Scientist: The target is DNA polymerase epsilon subunit 3 from Bdelloidea.

Target sequence: MSDEVDDLSFPNAVITRLMNEALGGSTTISKEARAAMSRAALTFILYISTTANQYASNAKRKTVTVQDIFKALQTNQFDMLIEPLQQALKDYQEQIRKKKEETLKQKQNQSELSIENNEEDDNNNNELETE

Starting binder sequence: MSRRRRDDDDDDEDDLLRFIFDALLRFWIRRLVRRIRRALRATPGESKEERRAALKEVLEHFLPDDSAEEFLDLILDAD

This is the structural model for those sequences.
């Protein structure tokens, strides 16, 4: 049951990286400022998670969904984060789909190398129509 | 030894939730840091107390508890 809390804890390296990206990369971040940001970020994530869990519990679910998280953002007045988050989700799912297609292509190419050793037939007929 | 397929559904949901919270954190930090930078660029001649008040307003918007004062002290010392 505490797995979600552990997943919400980010390494200090992630916090530093995100702060540097936002600052343009040329600003030195003190160790104390990074620690404060890490604590604030953890508090924020925990706050959103708690609200999302309430929405899941109200729907008699034990599993939080992406929709629960969006509702939690609205409730806590972080509406402005919803649209970029939806776009990031779309890009992530597209990347996962493309990686699965590339893995299938790599397996298919490996099988074609094995088949080429056994089959040297020249065949151009049907591939042009069905793609 | 090769029985990993039954766990894939749970792993996919965990991966999705982890991605969403990572992205959420990224957008939240970027917005917060941008608001802090804007407050730090406040008018030349601004007193330390006025800049502290502007930063406190930003932090109270983003922080759900009373951590704003401690965060202010750390940020202003880091400058």
């Amino acid at each position: 049951m505490s797995d979600e809390v552990d997943d919400l804890s980010f390494p200090n390296a992630v916090i530093t990286r995100l702060m540097n990206e936002a600052l343009g990369g040329s600003t030195t971040i003190s160790k104390e400022a990074r620690a404060a940001m890490s604590r604030a970020a953890l508090t924020f994530i925990l706050y959103i998670s708690t609200t999302a869990n309430q929405y899941a519990s109200n729907a008699k679910r034990k599993t939080v969904t992406v929709q629960d998280i969006f509702k939690a953002l609205q409730t806590n007045q972080f509406d402005m984060l919803i649209e970029p988050l939806q776009q990031a989700l779309k890009d992530y799912q597209e990347q996962i789909r493309k990686k699965k297609e590339e893995t299938l292509k790599q397996k298919q190419n490996q099988s074609e190398l094995s088949i080429e050793n056994n089959e040297e037939d020249d065949n151009n007929n049907n591939e042009l129509e069905t793609e | 030894m090769s029985r990993r397929r039954r766990d894939d559904d749970d792993d996919d949901e965990d991966d999705l939730l982890r991605f969403i919270f990572d992205a959420l954190l990224r957008f939240w930090i970027r917005r917060l840091v941008r608001r802090i930078r804007r407050a730090l660029r406040a008018t030349p001649g601004e007193s330390k107390e006025e800049r502290r008040a502007a930063l406190k307003e930003v932090l109270e918007h983003f922080l759900p508890d009373d951590s704003a004062e401690e965060f202010l002290d750390l940020i202003l010392d880091a400058d």

All structures and binding effects here are predictions from computer-generated models, not measurements.

The first round makes L16T/L25I in the binder's first helix. What happens?

Colleague: Predicted binding hardly changes, so the starting design remains the parent. L16 rests on target V66 and Y92, which the smaller, polar threonine only grazes. Isoleucine at 25 keeps target F10 and A41 while trading L18 for I45, so that spot stays hydrophobic.

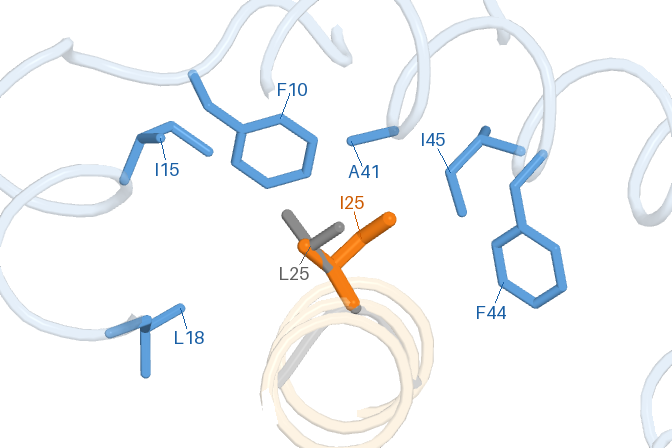
L25I with target F10, L18, A41 and I45; the old side chain is gray, the new one orange and the target's residues blue. Throughout, dashed lines are the polar contacts of just the one model drawn; some don't hold up in repeat predictions, and the text doesn't count them.

Scientist: What about W28F, in the same helix?

Colleague: This is expected to be a stronger binder, and it becomes the parent. Phenylalanine keeps tryptophan's contacts with target A40, A41, F44 and F78, but gives up M37 and L81. Binder I29 now reaches target M37. A smaller, wholly nonpolar ring may settle more easily into this hydrophobic patch.

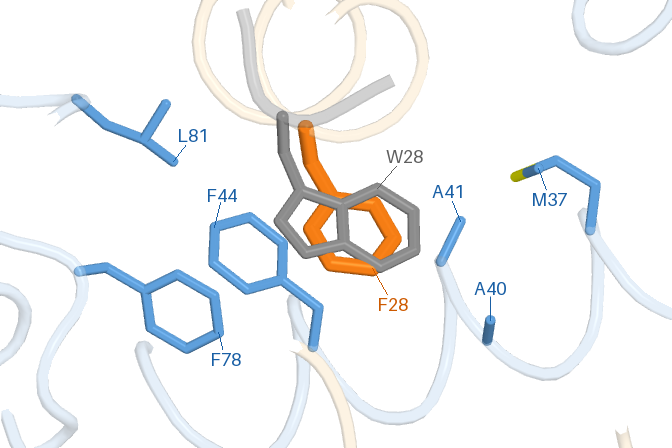
W28F with target M37, A40, A41, F44, F78 and L81.

Scientist: Next is I29V/L32M/E70A, spanning the first and third helices.

Colleague: The prediction is a weaker binder, so we keep the parent. Valine loses isoleucine's contact with target A41, methionine lies against target M37 as leucine does, and alanine removes the salt bridge from binder E70 to target R39. That lost charge pair is a plausible cause, but the substitutions come together.

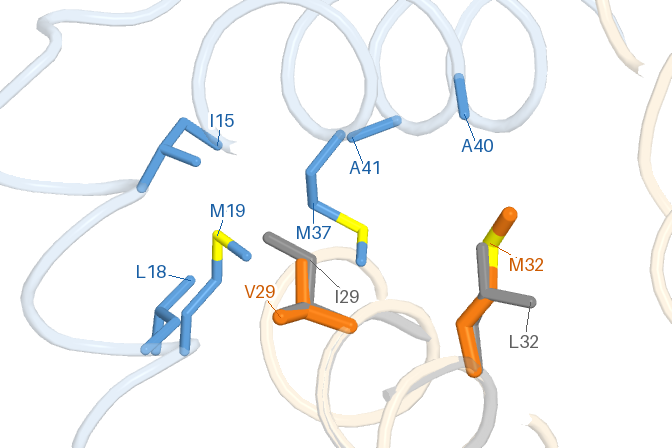
I29V and L32M with target L18, M19, M37 and A41.

Scientist: How does L16F/L24T fare, back in the first helix?

Colleague: It is expected to bind more weakly and is dropped. Phenylalanine at 16 leaves target V66 and lies along L89, Y92 and Q93. Threonine at 24 retains leucine's partners, target F44, L73 and L85, but offers them less bulk and a hydroxyl. That may be a poor match for such oily surroundings, though either substitution could contribute.

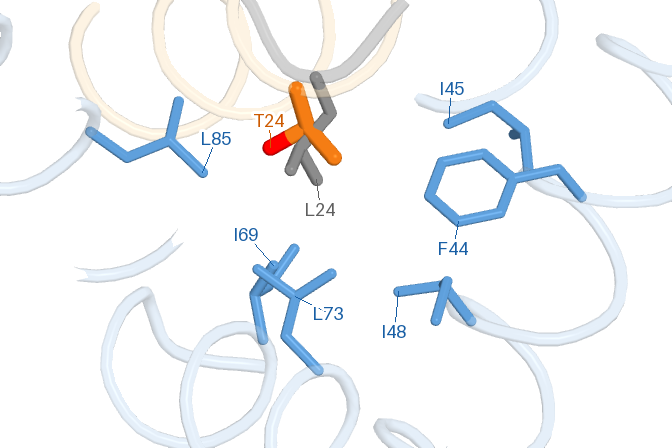
L24T with target F44, L73 and L85.

Scientist: And L25M/R37H, also on that helix?

Colleague: Expected binding stays level, and the parent stands. Methionine holds target F10 and exchanges L18 for A41 and I45. Histidine still touches target L23 but lacks arginine's hydrogen bond to its backbone, with no evident net cost in this pairing.

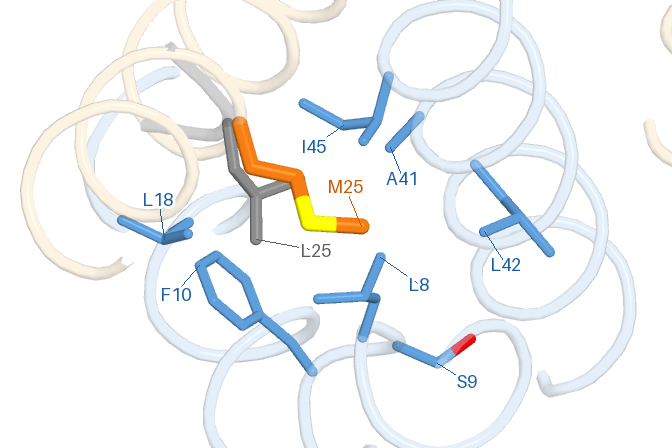
L25M with target F10, L18, A41 and I45.

Scientist: What does R6D/L25F do?

Colleague: It gives a weaker predicted binder and isn't kept. Position 6, in the binder's opening loop, has no lasting target contact with either charge. Phenylalanine at 25 leaves target L18 and spreads over F10, I15, A41, L42 and I45, while binder I29 loses target M19. The ring may disturb neighboring packing, although the charge reversal could matter too.

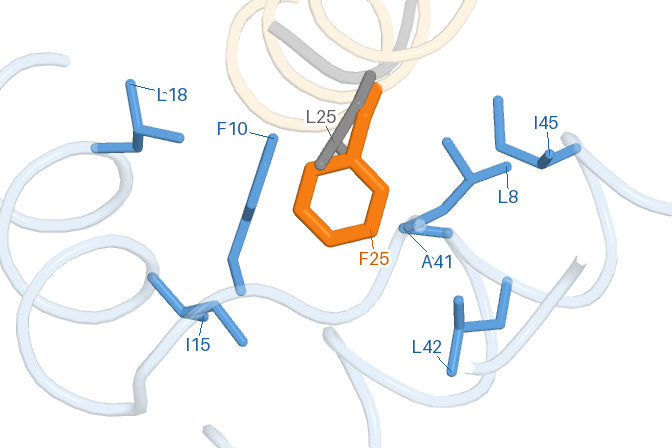
L25F with target F10, I15, L18, A41, L42 and I45.

Scientist: Then L16I/L63K, the latter in the loop before the third helix?

Colleague: Again a weaker binder is expected, leaving the parent in place. Isoleucine loses leucine's packing on target Y92 and only brushes V66. Lysine gives up L63's contact with target A40 and finds no steady replacement. Since loosened packing at 16 is tolerated in the first round, I suspect the loss of the hydrophobic loop residue.

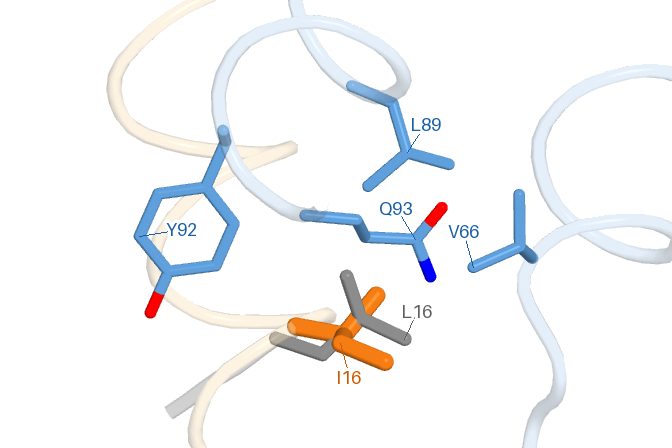
L16I with target V66, L89, Y92 and Q93.

Scientist: What comes of I29R alone?

Colleague: The design is expected to be a much weaker binder and is discarded. Isoleucine sits among target L18, M19, M37 and A41. Arginine leaves them all for F10 and V14, and binder L25 and R26 also lose target L18. A long, charged side chain apparently cannot fill that nonpolar pocket.

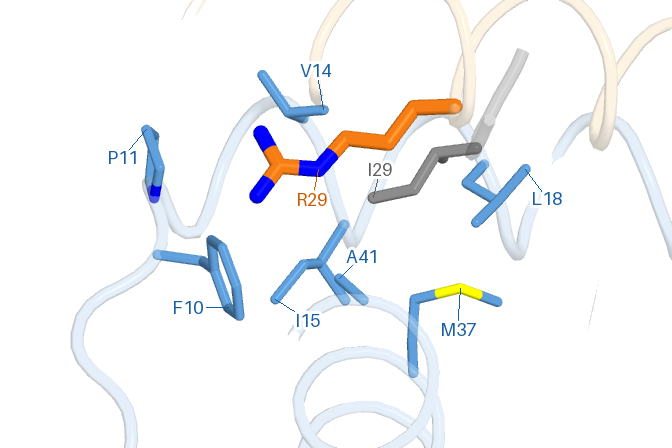
I29R with target F10, V14, L18, M37 and A41.

Scientist: Now D9S/I75Y, in the opening loop and the third helix.

Colleague: Together they make a stronger predicted binder, our new parent. Neither residue at 9 holds on to the target. Isoleucine at 75 just skims target A36, whereas tyrosine lies against A33. Alanine's small side chain leaves room for a ring, which may explain the gain, but removing the loop's charge could also help.

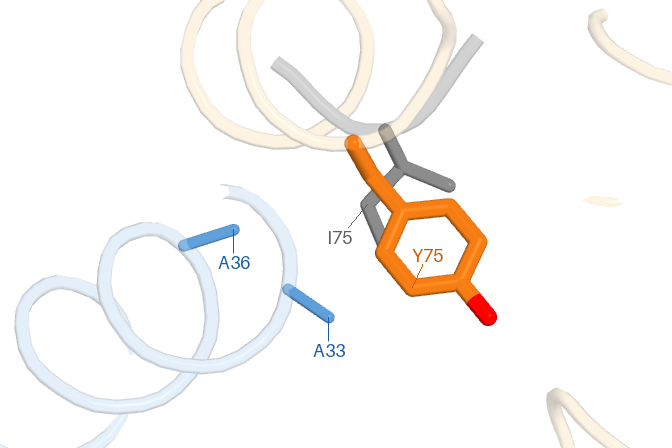
I75Y with target A33 and A36.

Scientist: Where does D10G/R30K/S67D leave us?

Colleague: With similar predicted affinity and the same parent. Loop position 10 stays clear of the target, and lysine at 30 rests on target A22 just as arginine does. At 67, in the third helix, aspartate makes fuller contact with target T43 than serine, but forms no charge pair.

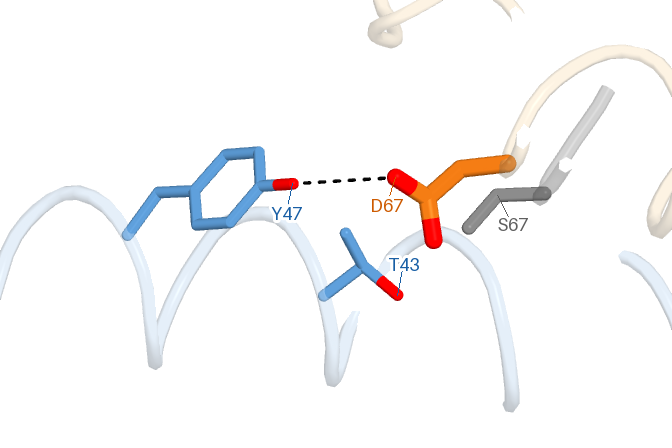
S67D with target T43 and Y47.

Scientist: And F71V, further along the third helix?

Colleague: A far weaker binder is expected, so phenylalanine stays. Its ring covers target A36, M37 and A40, while valine reaches only A36. This alanine-rich face seems to need a large side chain from the binder to close the gap between the helices.

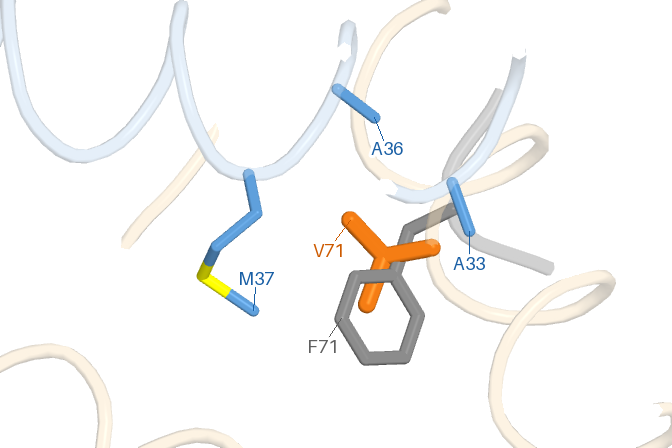
F71V with target A33, A36 and M37, the old binder overlaid on the new pose.

Scientist: What if I29V comes by itself?

Colleague: The predictions show no real difference, and the parent is unchanged. Valine loses target A41 but keeps L18, M19 and M37, so a slightly smaller hydrophobic residue seems to suffice. That points toward L32M or E70A for the third round's decline, although the parent differs.

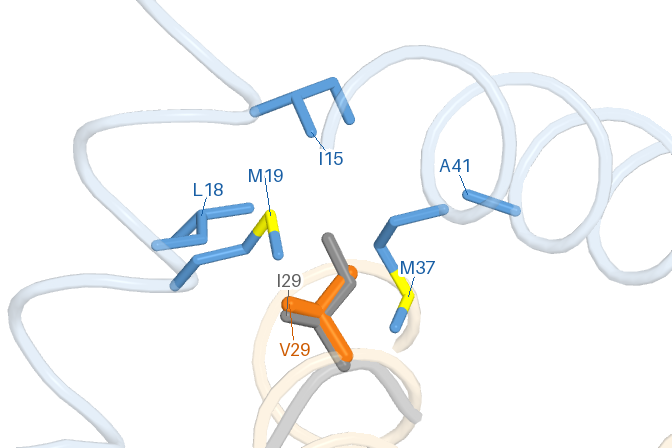
I29V with target L18, M19, M37 and A41.

Scientist: How about L25M/V33A, both in the first helix?

Colleague: It should bind about as well as the parent, by prediction, and isn't adopted. Methionine again swaps target L18 for A41 and I45. Alanine at 33 keeps target L23 but loses valine's contacts with M19, A22 and M37. The contacts don't explain why that costs so little.

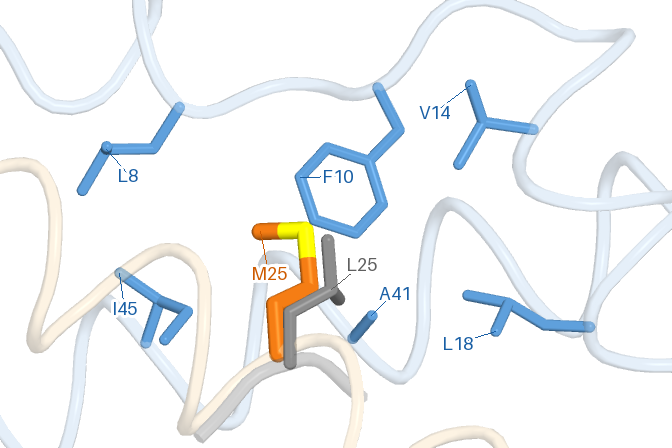
L25M with target F10, L18, A41 and I45.

Scientist: Next comes D11L/I20V/L74I, across the opening loop and the first and third helices.

Colleague: This one is expected to be a stronger binder and takes over as parent. Aspartate at 11 has no stable partner, but leucine packs against target Y92 and I96. Valine at 20 keeps target V66, I69 and L85 and adds L89. Isoleucine at 74 extends from target A36 to A35 and R39. Binder E13 also gains a hydrogen bond to the backbone of target V66, while binder D12 loses its salt bridge to target K100. Broader hydrophobic coverage probably helps, though no single substitution can be credited.

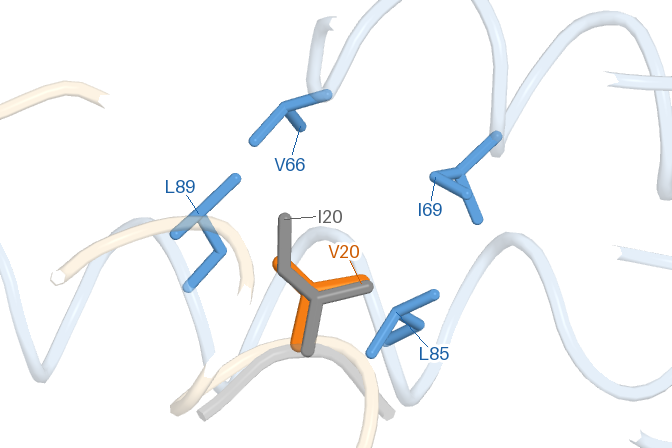
I20V with target V66, I69, L85 and L89.

Scientist: What does M1N/L25M do to this parent?

Colleague: Weaker binding is predicted, so it is set aside. The binder's first residue stays off the target either way. Methionine at 25 makes its familiar move from target L18 to A41 and I45, and binder I74 loses target R39.

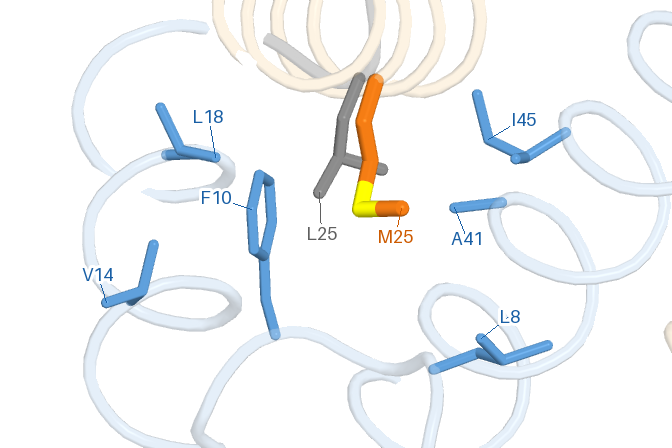
L25M with target F10, L18, A41 and I45.

Scientist: And L25M without M1N?

Colleague: That too is expected to be a weaker binder, and leucine stays. The same exchange at 25 and the same loss at 74 appear, so M1N isn't needed for the decline. Methionine is tolerated in earlier combinations with the same local contacts, so its effect seems to depend on the rest of the binder.

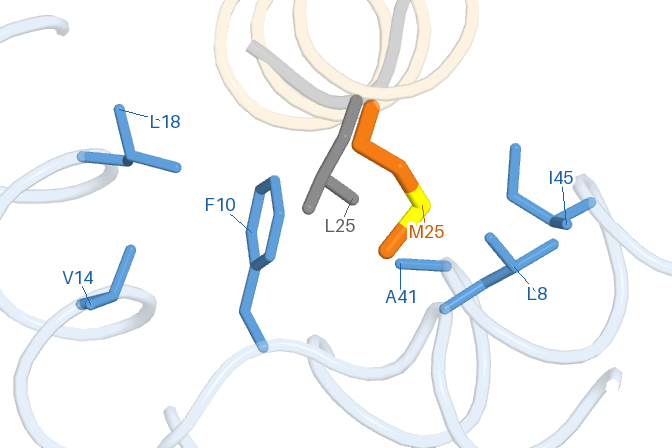
L25M alone, with target F10, L18, A41 and I45.

Scientist: What about R30K on its own?

Colleague: Predicted strength is essentially unchanged, and the parent remains. Both side chains lie against target A22, and both offer a positive charge on a long hydrocarbon stem, which may make them interchangeable here.

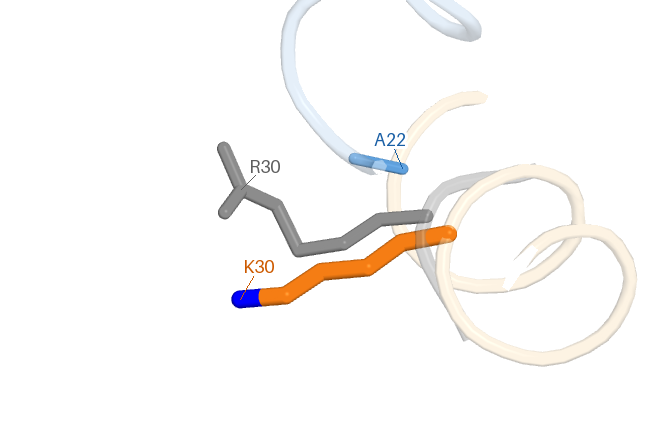
R30K with target A22.

Scientist: How does L17V/F71V turn out?

Colleague: We would expect a weaker binder, and it isn't carried forward. In the first helix, valine at 17 keeps target T65 and V66 but trades V64 for I69. Valine at 71 touches target A36, R39 and A40, yet again misses M37. Given the earlier F71V result, the missing ring is the likelier cause.

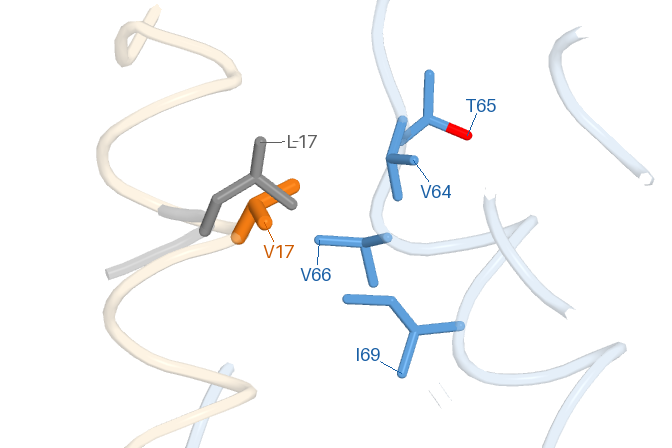
L17V with target V64, T65, V66 and I69.

Scientist: And L16R?

Colleague: It is predicted to bind about as well as the parent, which we retain. Leucine touches target Y92 and Q93, while arginine shifts to L89, and binder V20 loses target I69 and L85. Position 16 probably sits at the rim, where a charged tip can reach water.

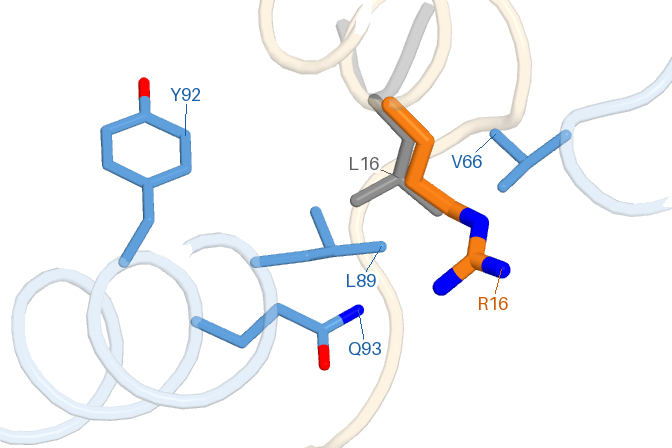
L16R with target V66, L89, Y92 and Q93.

Scientist: Which design is best overall?

Colleague: The parent from round fourteen, carrying D9S/D11L/I20V/W28F/L74I/I75Y. It is expected to be a much stronger binder than the start, and its modelled interface is a confident prediction.

Final binder sequence: MSRRRRDDSDLDEDDLLRFVFDALLRFFIRRLVRRIRRALRATPGESKEERRAALKEVLEHFLPDDSAEEFLDIYLDAD

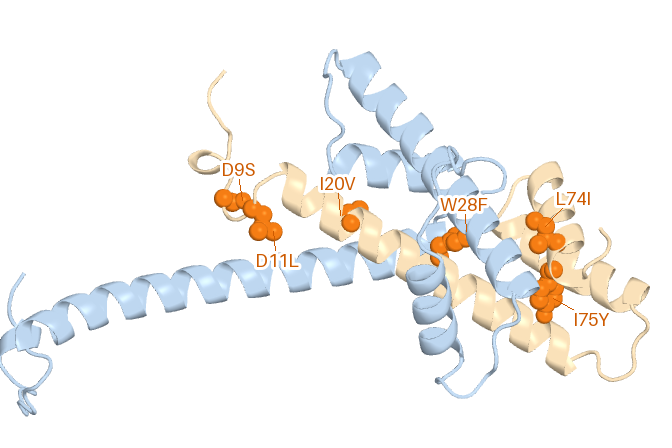
The final complex, with the target pale blue, the binder pale orange and side chains that differ from the start as orange spheres.

Scientist: So what does this target want from a binder?

Colleague: The predictions favor a hydrophobic face along the first helix. Binder V20 and L24 meet the patch around target L85, with F19, F21 and F27 packing nearby. Phenylalanine is preferred to tryptophan at 28, against target A40, A41 and F44. Position 29 needs a compact nonpolar residue, isoleucine or valine, for target L18, M19 and M37. Leucine is the safest choice at 25, beside target F10 and L18.

In the third helix, the predictions favor the large ring of F71 over target A36, M37 and A40. Binder L11, I74 and Y75 extend the packing outward, though each arrives with other substitutions. Binder L63 and the salt bridge from E70 to target R39 look worth keeping, on similarly shared evidence. Positions 16 and 30 are more forgiving.

The clearest things to avoid are arginine at 29 and shrinking 71 to valine. With less certainty, the predictions also disfavor a small polar residue at 24, lysine at 63, and methionine or phenylalanine at 25.